# Substitutions in an antibody against the DnaJ 1 J domain

The target is the J domain of chaperone protein DnaJ 1 from Mycobacterium leprae.

Target sequence: DFYKELGVSSDASPEEIKRAYRKLARYLHPDANPDNSAGERFKVVSEAHNVLSDPVKRKEYDETR

Starting antibody, numbered sequentially along each chain: VH: QVQLVQSGAEVKKPGSSVKVSCKASGGNFSESPVSWVRQAPGQGLEYLGEVLLLGDVINYNKKFKGRVTITADKSTSTAYMELSSLRSEDTAVYYCARLDDDPNNPDIDRLYWGQGTMVTVSS VL: DVVMTQSPLSLPVTLGQPASISCRSSQSLYIEGLDTQLNWFQQRPGQSPRRLIYKVSNRASGVPDRFSGSGSGTDFTLKISRVEAEDVGVYYCMQSIHLPHTFGQGTKLEIK

Computed backbone of the complex, before any changes:
């Protein structure tokens, strides 16, 4: 669940999604956090953001879940 | 004003564990991390780790990995740090702190350190 | 780990005169797409630290404008334009962009 991965509700605004992503990126980004598990989580969070920040991809995701 | 209130001083024997609590009031507990920092007598500051409930992020300083456990309870706005296998060199004041410096944090100007919890490890 | 090196470690200053504290990191605090997270804290005798400066140059609320921060990359500076008696204490820089977060050794400011 991409919404859960970002820690936001399923009706989160685009601004809320962006803010959540920026906050998580700061603590999980592989250039900032050398822990391999953080890097793997960052990939998941980045994919969630990629889908949910694009209105077309988000609509398709919501319809198929 | 974001205030952090910590549990009281502890005297512990080597090999035991200590759990320090840190209750936050004011501000958004989930969107800013609670960090743990210690200061041995007459020494500088040392980061132990942090918890950010947004996305369930927990980070540890590798120096303490395996001995430090950090948790948080959103319903009580309380963070916890437990240090196990205590040694005499763990004698220090332990602080919780809001060290987030994101300018988009609406509480950025109101972030405080807790009052500190003295943990003394002696035989 | 990123090592933060402060100089001087001891800073005796005459009241009313300026003071400057240097903080150098062992690697750049710049990461593309992220803000540089260099902080300055003041710890007065017997008290918890308090934030003076965040994100290199932003003063925290309630911090007098005689305090300013500057720098980039690996070199950062805290300046006090006119030292007052209440400025006595230990000053720490801290980087909070690389994990683990690390502090400088501290600079003890004293009135001579």
């Amino acid at each position: 669940d991409f919404y859960k991965e970002l820690g936001v509700s399923s009706d989160a605004s685009p601004e809320e999604i962006k803010r959540a992503y920026r906050k998580l990126a700061r603590y999980l980004h592989p250039d900032a956090n050398p822990d391999n598990s953080a890097g793997e989580r960052f990939k998941v969070v980045s994919e969630a953001h990629n889908v949910l920040s694009d209105p077309v991809k988000r609509k398709e995701y919501d319809e198929t879940r | 004003q974001v205030q952090l209130v910590q549990s009281g001083a502890e005297v512990k024997k080597p090999g035991s564990s200590v759990k320090v609590s840190c209750k936050a009031s004011g501000g958004n507990f989930s969107e800013s991390p609670v960090s743990w920092v210690r200061q041995a007598p007459g020494q500088g500051l040392e980061y132990l780790g942090e918890v950010l409930l947004l996305g369930d992020v927990i980070n540890y300083n590798k120096k303490f990995k395996g001995r430090v456990t950090i948790t948080a309870d959103k319903s009580t706005s309380t963070a916890y740090m437990e240090l196990s296998s205590l040694r005499s060199e763990d004698t220090a004041v332990y602080y919780c702190a809001r060290l987030d410096d994101d300018p988009n944090n609406p509480d950025i100007d109101r972030l405080y350190w807790g009052q500190g919890t003295m943990v003394t490890v002696s035989s | 780990d990123v090592v933060m090196t402060q100089s001087p470690l001891s800073l005796p200053v005459t009241l009313g005169q300026p003071a400057s504290i240097s903080c150098r990191s062992s690697q750049s605090l710049y990461i593309e797409g992220l803000d540089t997270q260099l902080n300055w804290f003041q710890q007065r005798p017997g008290q918890s630290p308090r934030r003076l400066i965040y994100k290199v140059s932003n003063r925290a609320s309630g911090v007098p404008d005689r305090f300013s921060g500057s720098g980039s990359g690996t070199d950062f500076t805290l300046k006090i334009s006119r030292v007052e008696a209440e400025d006595v204490g230990v000053y720490y820089c801290m980087q909070s962009i690389h994990l683990p977060h690390t502090f400088g050794q501290g600079t003890k400011l004293e009135i001579k």

Nothing here is measured in a lab: every structure and every effect comes from computational prediction.

## VH Asp56Phe

VH Asp56, in CDR-H2, only grazes target Arg41. With phenylalanine, predicted binding is about the same, so the starting design remains the reference. A backbone hydrogen bond to target Arg41 appears while VL Ser96 loses one to target Arg26, perhaps an even trade.

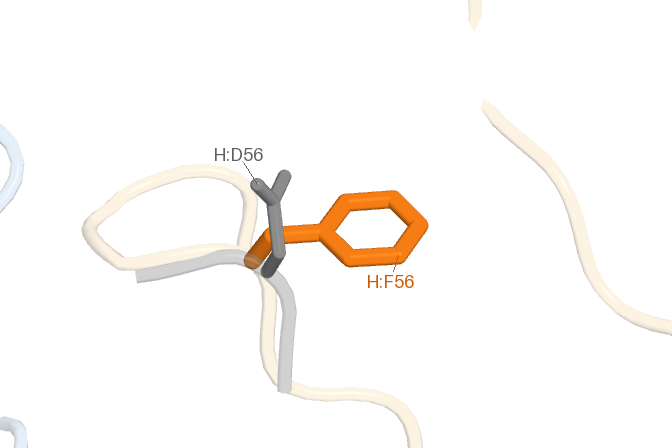
VH Asp56Phe, with no target residue near enough to draw; close-ups show the old side chain gray, the new orange and any target residues blue. Dashes in these pictures mark polar contacts in a single prediction; a bond that most other predictions lack is treated as absent in the text.

## VL Leu34Phe and VL Leu99Val

VL Leu34, in CDR-L1, rests against target His29. VL Leu99, in CDR-L3, touches target Asn33 and hydrogen-bonds to Ala32, backbone to backbone. The pair is predicted to strengthen binding, and this mutant becomes the reference.

Valine preserves its position's contacts, while phenylalanine spreads across target Ala25, Arg26 and His29. VH Asp100 gains a hydrogen bond to target Tyr27, although some polar contacts disappear elsewhere. The ring's broader coverage may explain the gain, but neither substitution is tested alone.

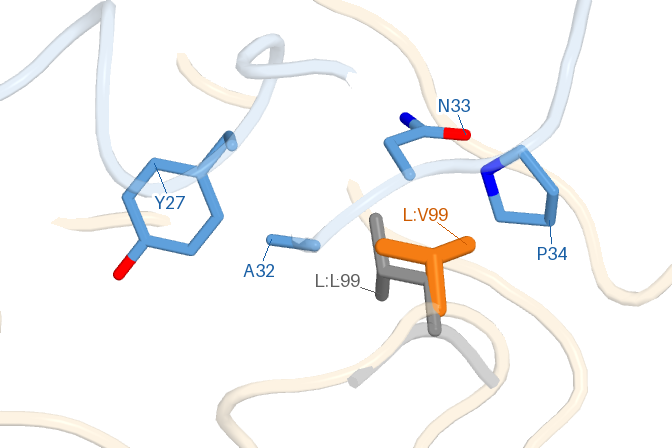
VL Leu99Val beside target Tyr27, Ala32, Asn33 and Pro34.

## VH Ser32Ile

VH Ser32, in CDR-H1, has no lasting contact with the target. Isoleucine leaves predicted binding essentially unchanged and is not kept. It finds no partner either, which probably explains the indifference.

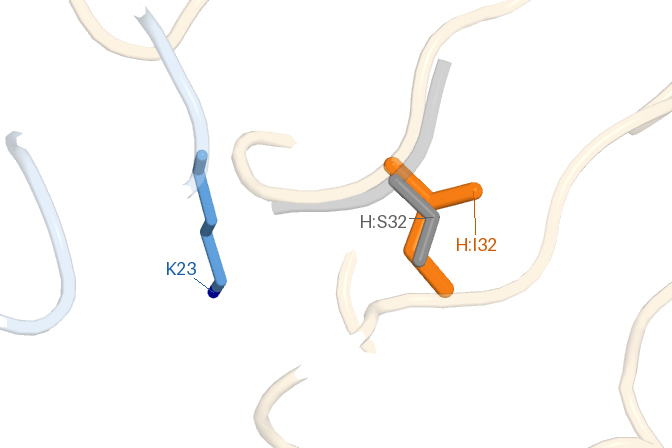
VH Ser32Ile near target Lys23.

## VH Asp109Glu

VH Asp109, in CDR-H3, makes no consistent target contact. Lengthening it to glutamate is expected to help, and the substitution joins the reference.

Glutamate forms a salt bridge with target Arg26, plausibly because an extra methylene brings the same charge within reach. The loop's other contacts reorganize: VH Asp100 releases target Arg26 and Tyr27, VH Asp101 pairs with target Arg19 and Lys23, and VH Pro103 settles against that same Arg19.

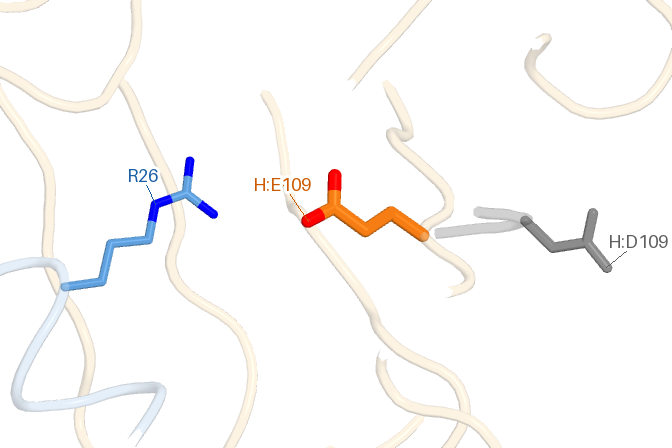
VH Asp109Glu beside target Arg26, with the old binder superimposed on the new pose.

## VH Gly55Ala and VL Val99Met

The backbone of VH Gly55, in CDR-H2, hydrogen-bonds to target Arg41, while VL Val99 contacts target Ala32 and Asn33. Predicted binding is weaker for this mutant, and the reference stands.

Those contacts survive and alanine reaches target Leu24, but VH Leu52 leaves target Lys23 and VH Asn59 loses a hydrogen bond to target Tyr27. Added bulk at either site may displace neighbors.

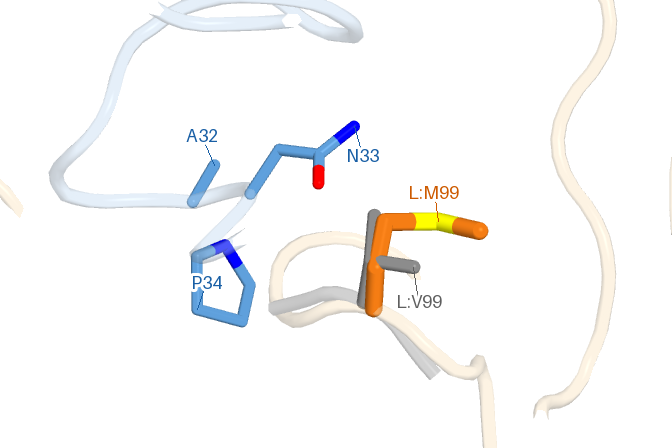
VL Val99Met beside target Ala32, Asn33 and Pro34.

## VH Leu52Arg

VH Leu52, in CDR-H2, lies against target Lys23 and Tyr27. Arginine is predicted to weaken binding greatly and is dropped. No reliable pose emerges, so the reason is conjecture: a long, positive side chain probably fits poorly beside a lysine on an already basic helix.

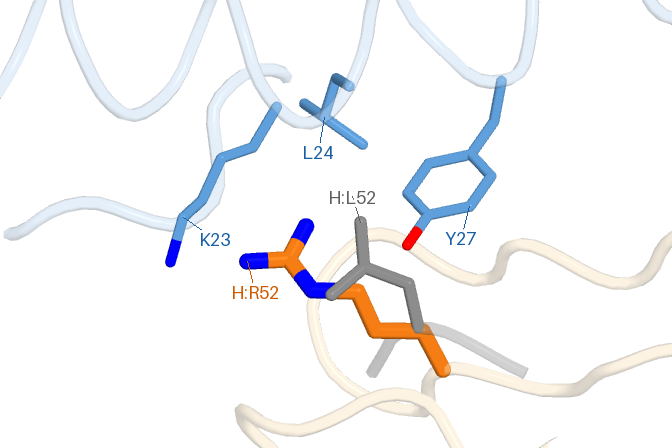
VH Leu52Arg with target Lys23, Leu24 and Tyr27.

## VH Glu31Lys and VH Pro106Thr

VH Glu31, in CDR-H1, makes a salt bridge with target Arg19 and a backbone hydrogen bond to Lys23. VH Pro106, in CDR-H3, brushes target Arg22. Together the substitutions are expected to hurt, and neither is kept.

Lysine only skims target Lys23, and threonine has no regular partner. VH Asp101 loses its salt bridges as VH Asp100 gains others. Charge reversal facing a basic surface is the likely cause, though removing proline could also loosen CDR-H3.

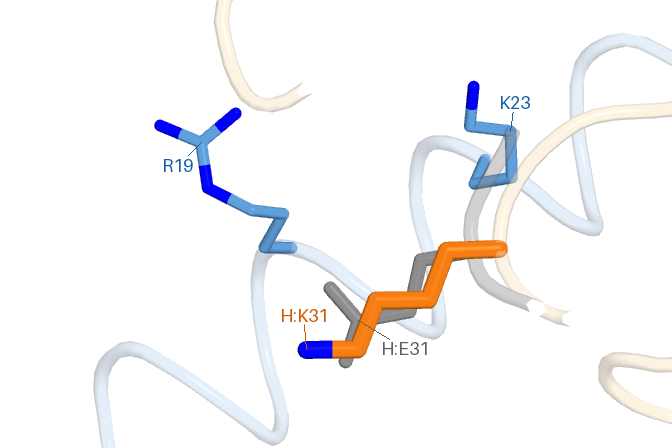
VH Glu31Lys with target Arg19 and Lys23.

## VH Pro103Ser and VL Val99Tyr

VH Pro103, in CDR-H3, leans on target Arg19, and VL Val99 meets target Ala32 and Asn33. This mutant has weaker predicted binding and is set aside.

Serine hardly reaches target Arg19. Tyrosine adds contact with target Tyr27, but VL Ser96 loses its hydrogen bonds to target Arg26. Either lost proline packing or crowding in CDR-L3 could be responsible.

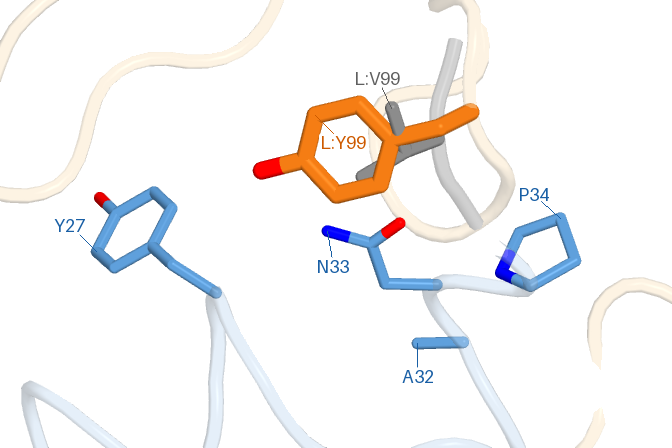
VL Val99Tyr among target Tyr27, Ala32, Asn33 and Pro34.

## VH Val57Glu and VL Ile31Tyr

VH Val57, in CDR-H2, touches target Leu28; VL Ile31, in CDR-L1, touches target Asp31 and Ala32. Predicted binding is far weaker, so the reference is unchanged. The pose is too uncertain to interpret. A charge against leucine or an oversized ring might be unfavorable, but their effects cannot be separated.

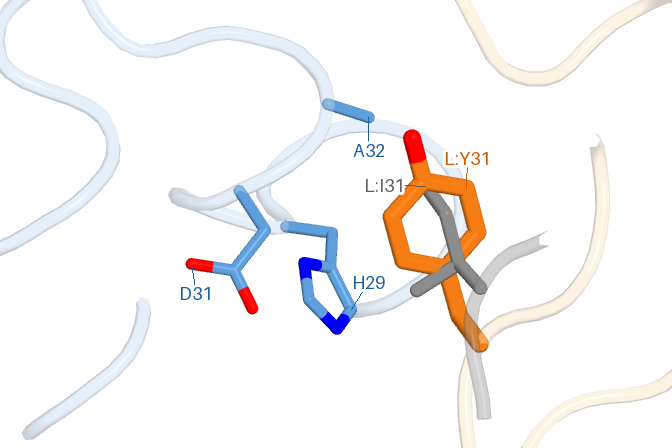
VL Ile31Tyr near target His29, Asp31 and Ala32.

## VH Pro33Ala

VH Pro33, in CDR-H1, sits against target Tyr27. With alanine, predicted binding is stronger, and this mutant becomes the reference.

Alanine itself scarcely meets target Tyr27, but VH Leu52 gains contact with target Leu24, and VH Pro106 with target Arg19. Removing the rigid ring may let the surrounding loops seat more closely, so the benefit appears indirect.

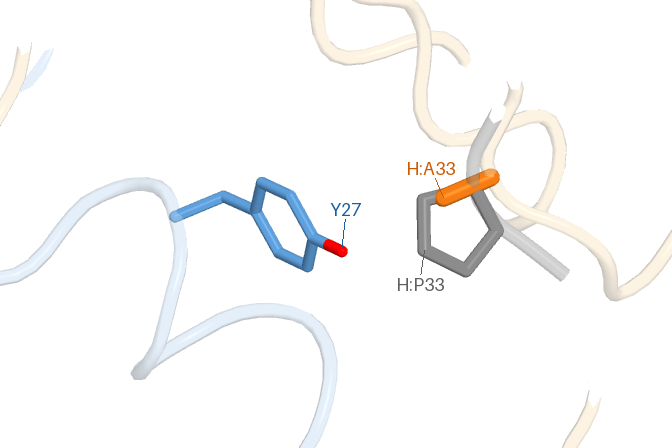
VH Pro33Ala beside target Tyr27.

## VH Asn59Tyr

VH Asn59, in CDR-H2, hydrogen-bonds to target Asn33 and the backbone of Tyr27. Tyrosine is expected to hurt badly and is not adopted.

The ring rests on target Tyr27, but the amide's hydrogen bonds are gone. A new bond from VH Glu50 to target Tyr27 apparently cannot replace a compact group that both donates and accepts hydrogen bonds.

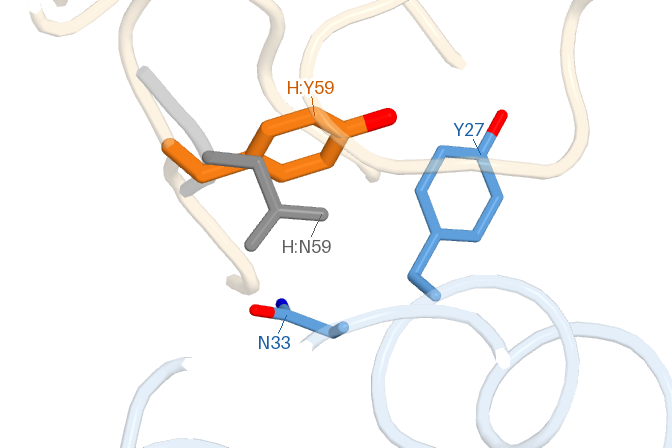
VH Asn59Tyr with target Tyr27 and Asn33.

## VH Gly55Trp

VH Gly55 engages target Arg41 through its backbone. Tryptophan is predicted to weaken binding sharply, so glycine stays.

The new residue contacts target Leu6, Lys23 and Leu24 and hydrogen-bonds to the Leu6 backbone. However, VH Glu31 loses target Arg19 and Lys23, and VH Leu52 also leaves that lysine, as in the mutant containing VH Gly55Ala. A side chain here seems to gain contacts at its neighbors' expense.

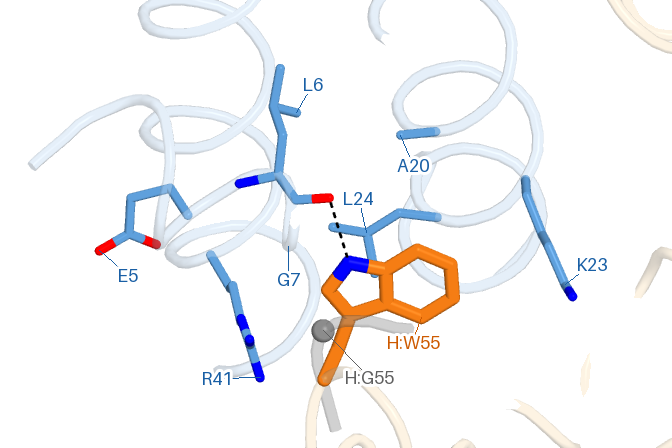
VH Gly55Trp among target residues including Leu6, Lys23, Leu24 and Arg41.

## VH Leu99Asn and VH Asp101Ser

In CDR-H3, VH Leu99 lightly brushes target Arg26 and Tyr27, while VH Asp101 forms salt bridges with target Arg19 and Lys23. Replacing both is expected to hurt, and the reference holds.

Asparagine makes no stable contact, and serine only grazes target Lys23. The missing negative charge is the simplest explanation, although the leucine's loss may contribute.

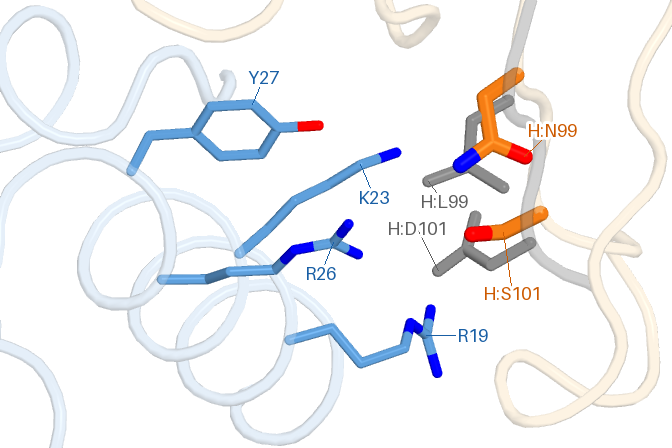
VH Asp101Ser and VH Leu99Asn with target Arg19, Lys23, Arg26 and Tyr27.

## VL Ile31Pro and VL Ile97Met

VL Ile31 covers target Asp31 and Ala32, and VL Ile97, in CDR-L3, meets the same alanine. The pair is predicted to weaken binding and is discarded.

Proline loses hold of the target, and methionine retains only a glancing contact. The branched isoleucines probably fit this target loop better, though their individual importance is unresolved.

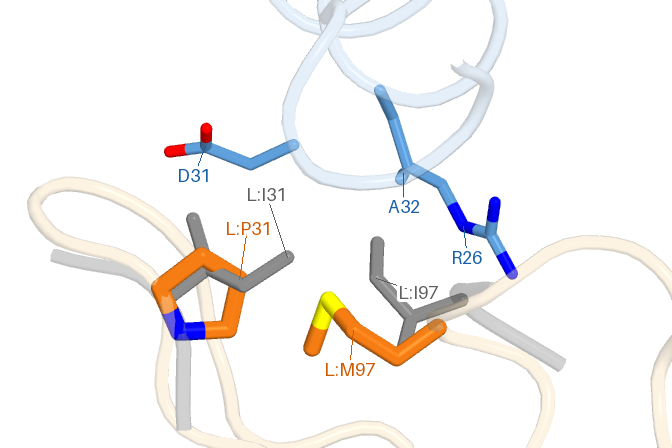
VL Ile97Met and VL Ile31Pro near target Arg26, Asp31 and Ala32.

## VH Leu52Trp

VH Leu52 now nestles against target Lys23, Leu24 and Tyr27. Predicted binding is much weaker with tryptophan, so leucine remains.

Tryptophan touches the same residues, but VH Glu31 loses its bonds to target Arg19 and Lys23, and VH Leu54 leaves target Ala20. Together with the arginine mutant, this suggests little room for anything larger than leucine.

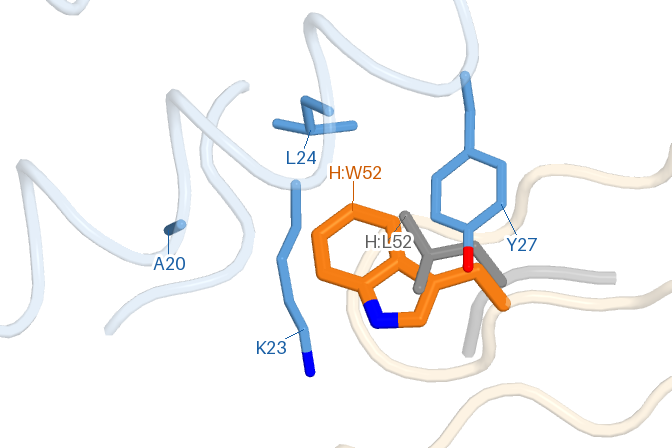
VH Leu52Trp with target Ala20, Lys23, Leu24 and Tyr27.

## VH Asp101Ile

VH Asp101 pairs its charge with target Arg19 and Lys23. Isoleucine is expected to hurt severely and is not carried forward.

The pose shifts, with isoleucine lying against target Lys23, Arg26 and Tyr27. VH Glu31 switches its salt bridge from target Arg19 to Lys23, and VH Glu50 loses target Tyr27. As the serine mutant also suggests, this position seems to need a negative charge.

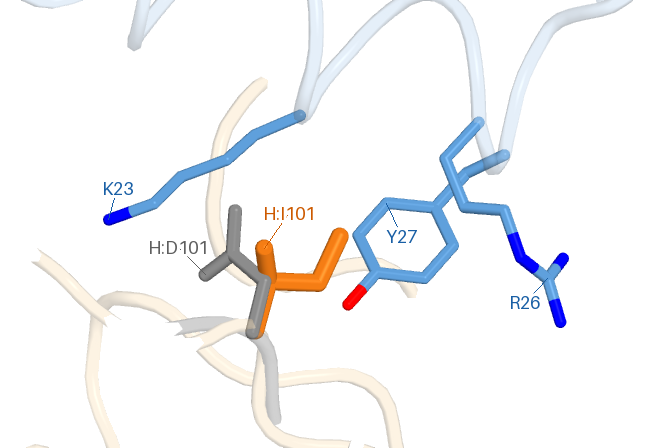
VH Asp101Ile with target Lys23, Arg26 and Tyr27, the old binder superimposed on the new pose.

## The resulting design

The best design carries VH Pro33Ala, VH Asp109Glu, VL Leu34Phe and VL Leu99Val. Its predicted binding is far stronger than the starting design's, and its interface is modelled with confidence.

Final sequence: VH: QVQLVQSGAEVKKPGSSVKVSCKASGGNFSESAVSWVRQAPGQGLEYLGEVLLLGDVINYNKKFKGRVTITADKSTSTAYMELSSLRSEDTAVYYCARLDDDPNNPDIERLYWGQGTMVTVSS VL: DVVMTQSPLSLPVTLGQPASISCRSSQSLYIEGFDTQLNWFQQRPGQSPRRLIYKVSNRASGVPDRFSGSGSGTDFTLKISRVEAEDVGVYYCMQSIHVPHTFGQGTKLEIK

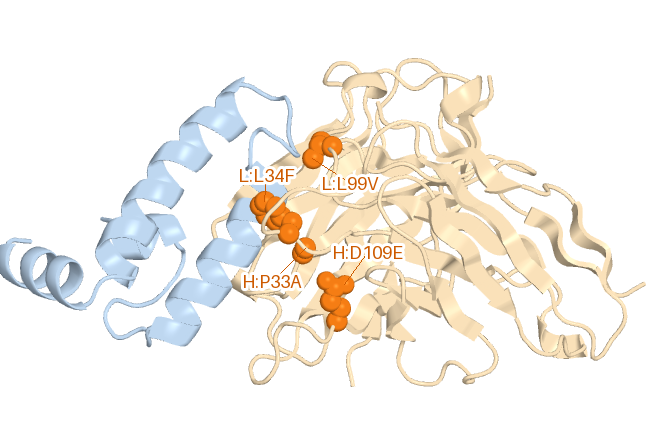
The final complex, with the target pale blue, the binder pale orange and side chains that differ from the start as orange spheres.

## What the predictions favor

The predictions favor acidic side chains facing the target's basic helix: VH Glu31 at target Arg19, VH Asp101 at Arg19 and Lys23, and VH Glu109, long enough to reach Arg26.

Beside them, they favor moderately sized nonpolar residues, VH Leu52, Leu54 and Val57, against the target surface from Ala20 to Leu28, with small residues at VH 33 and 55. Toward the target's following loop, they favor the hydrogen-bonding amide of VH Asn59. VL Phe34, Ile31, Ile97 and Val99 complete the packing, though their support comes only from paired substitutions.

They disfavor removing or reversing the salt-bridging charges, and placing bulky residues at VH 52, 55 or 59. On this target, a large side chain's new contacts are not expected to repay the loss of established salt bridges and hydrogen bonds.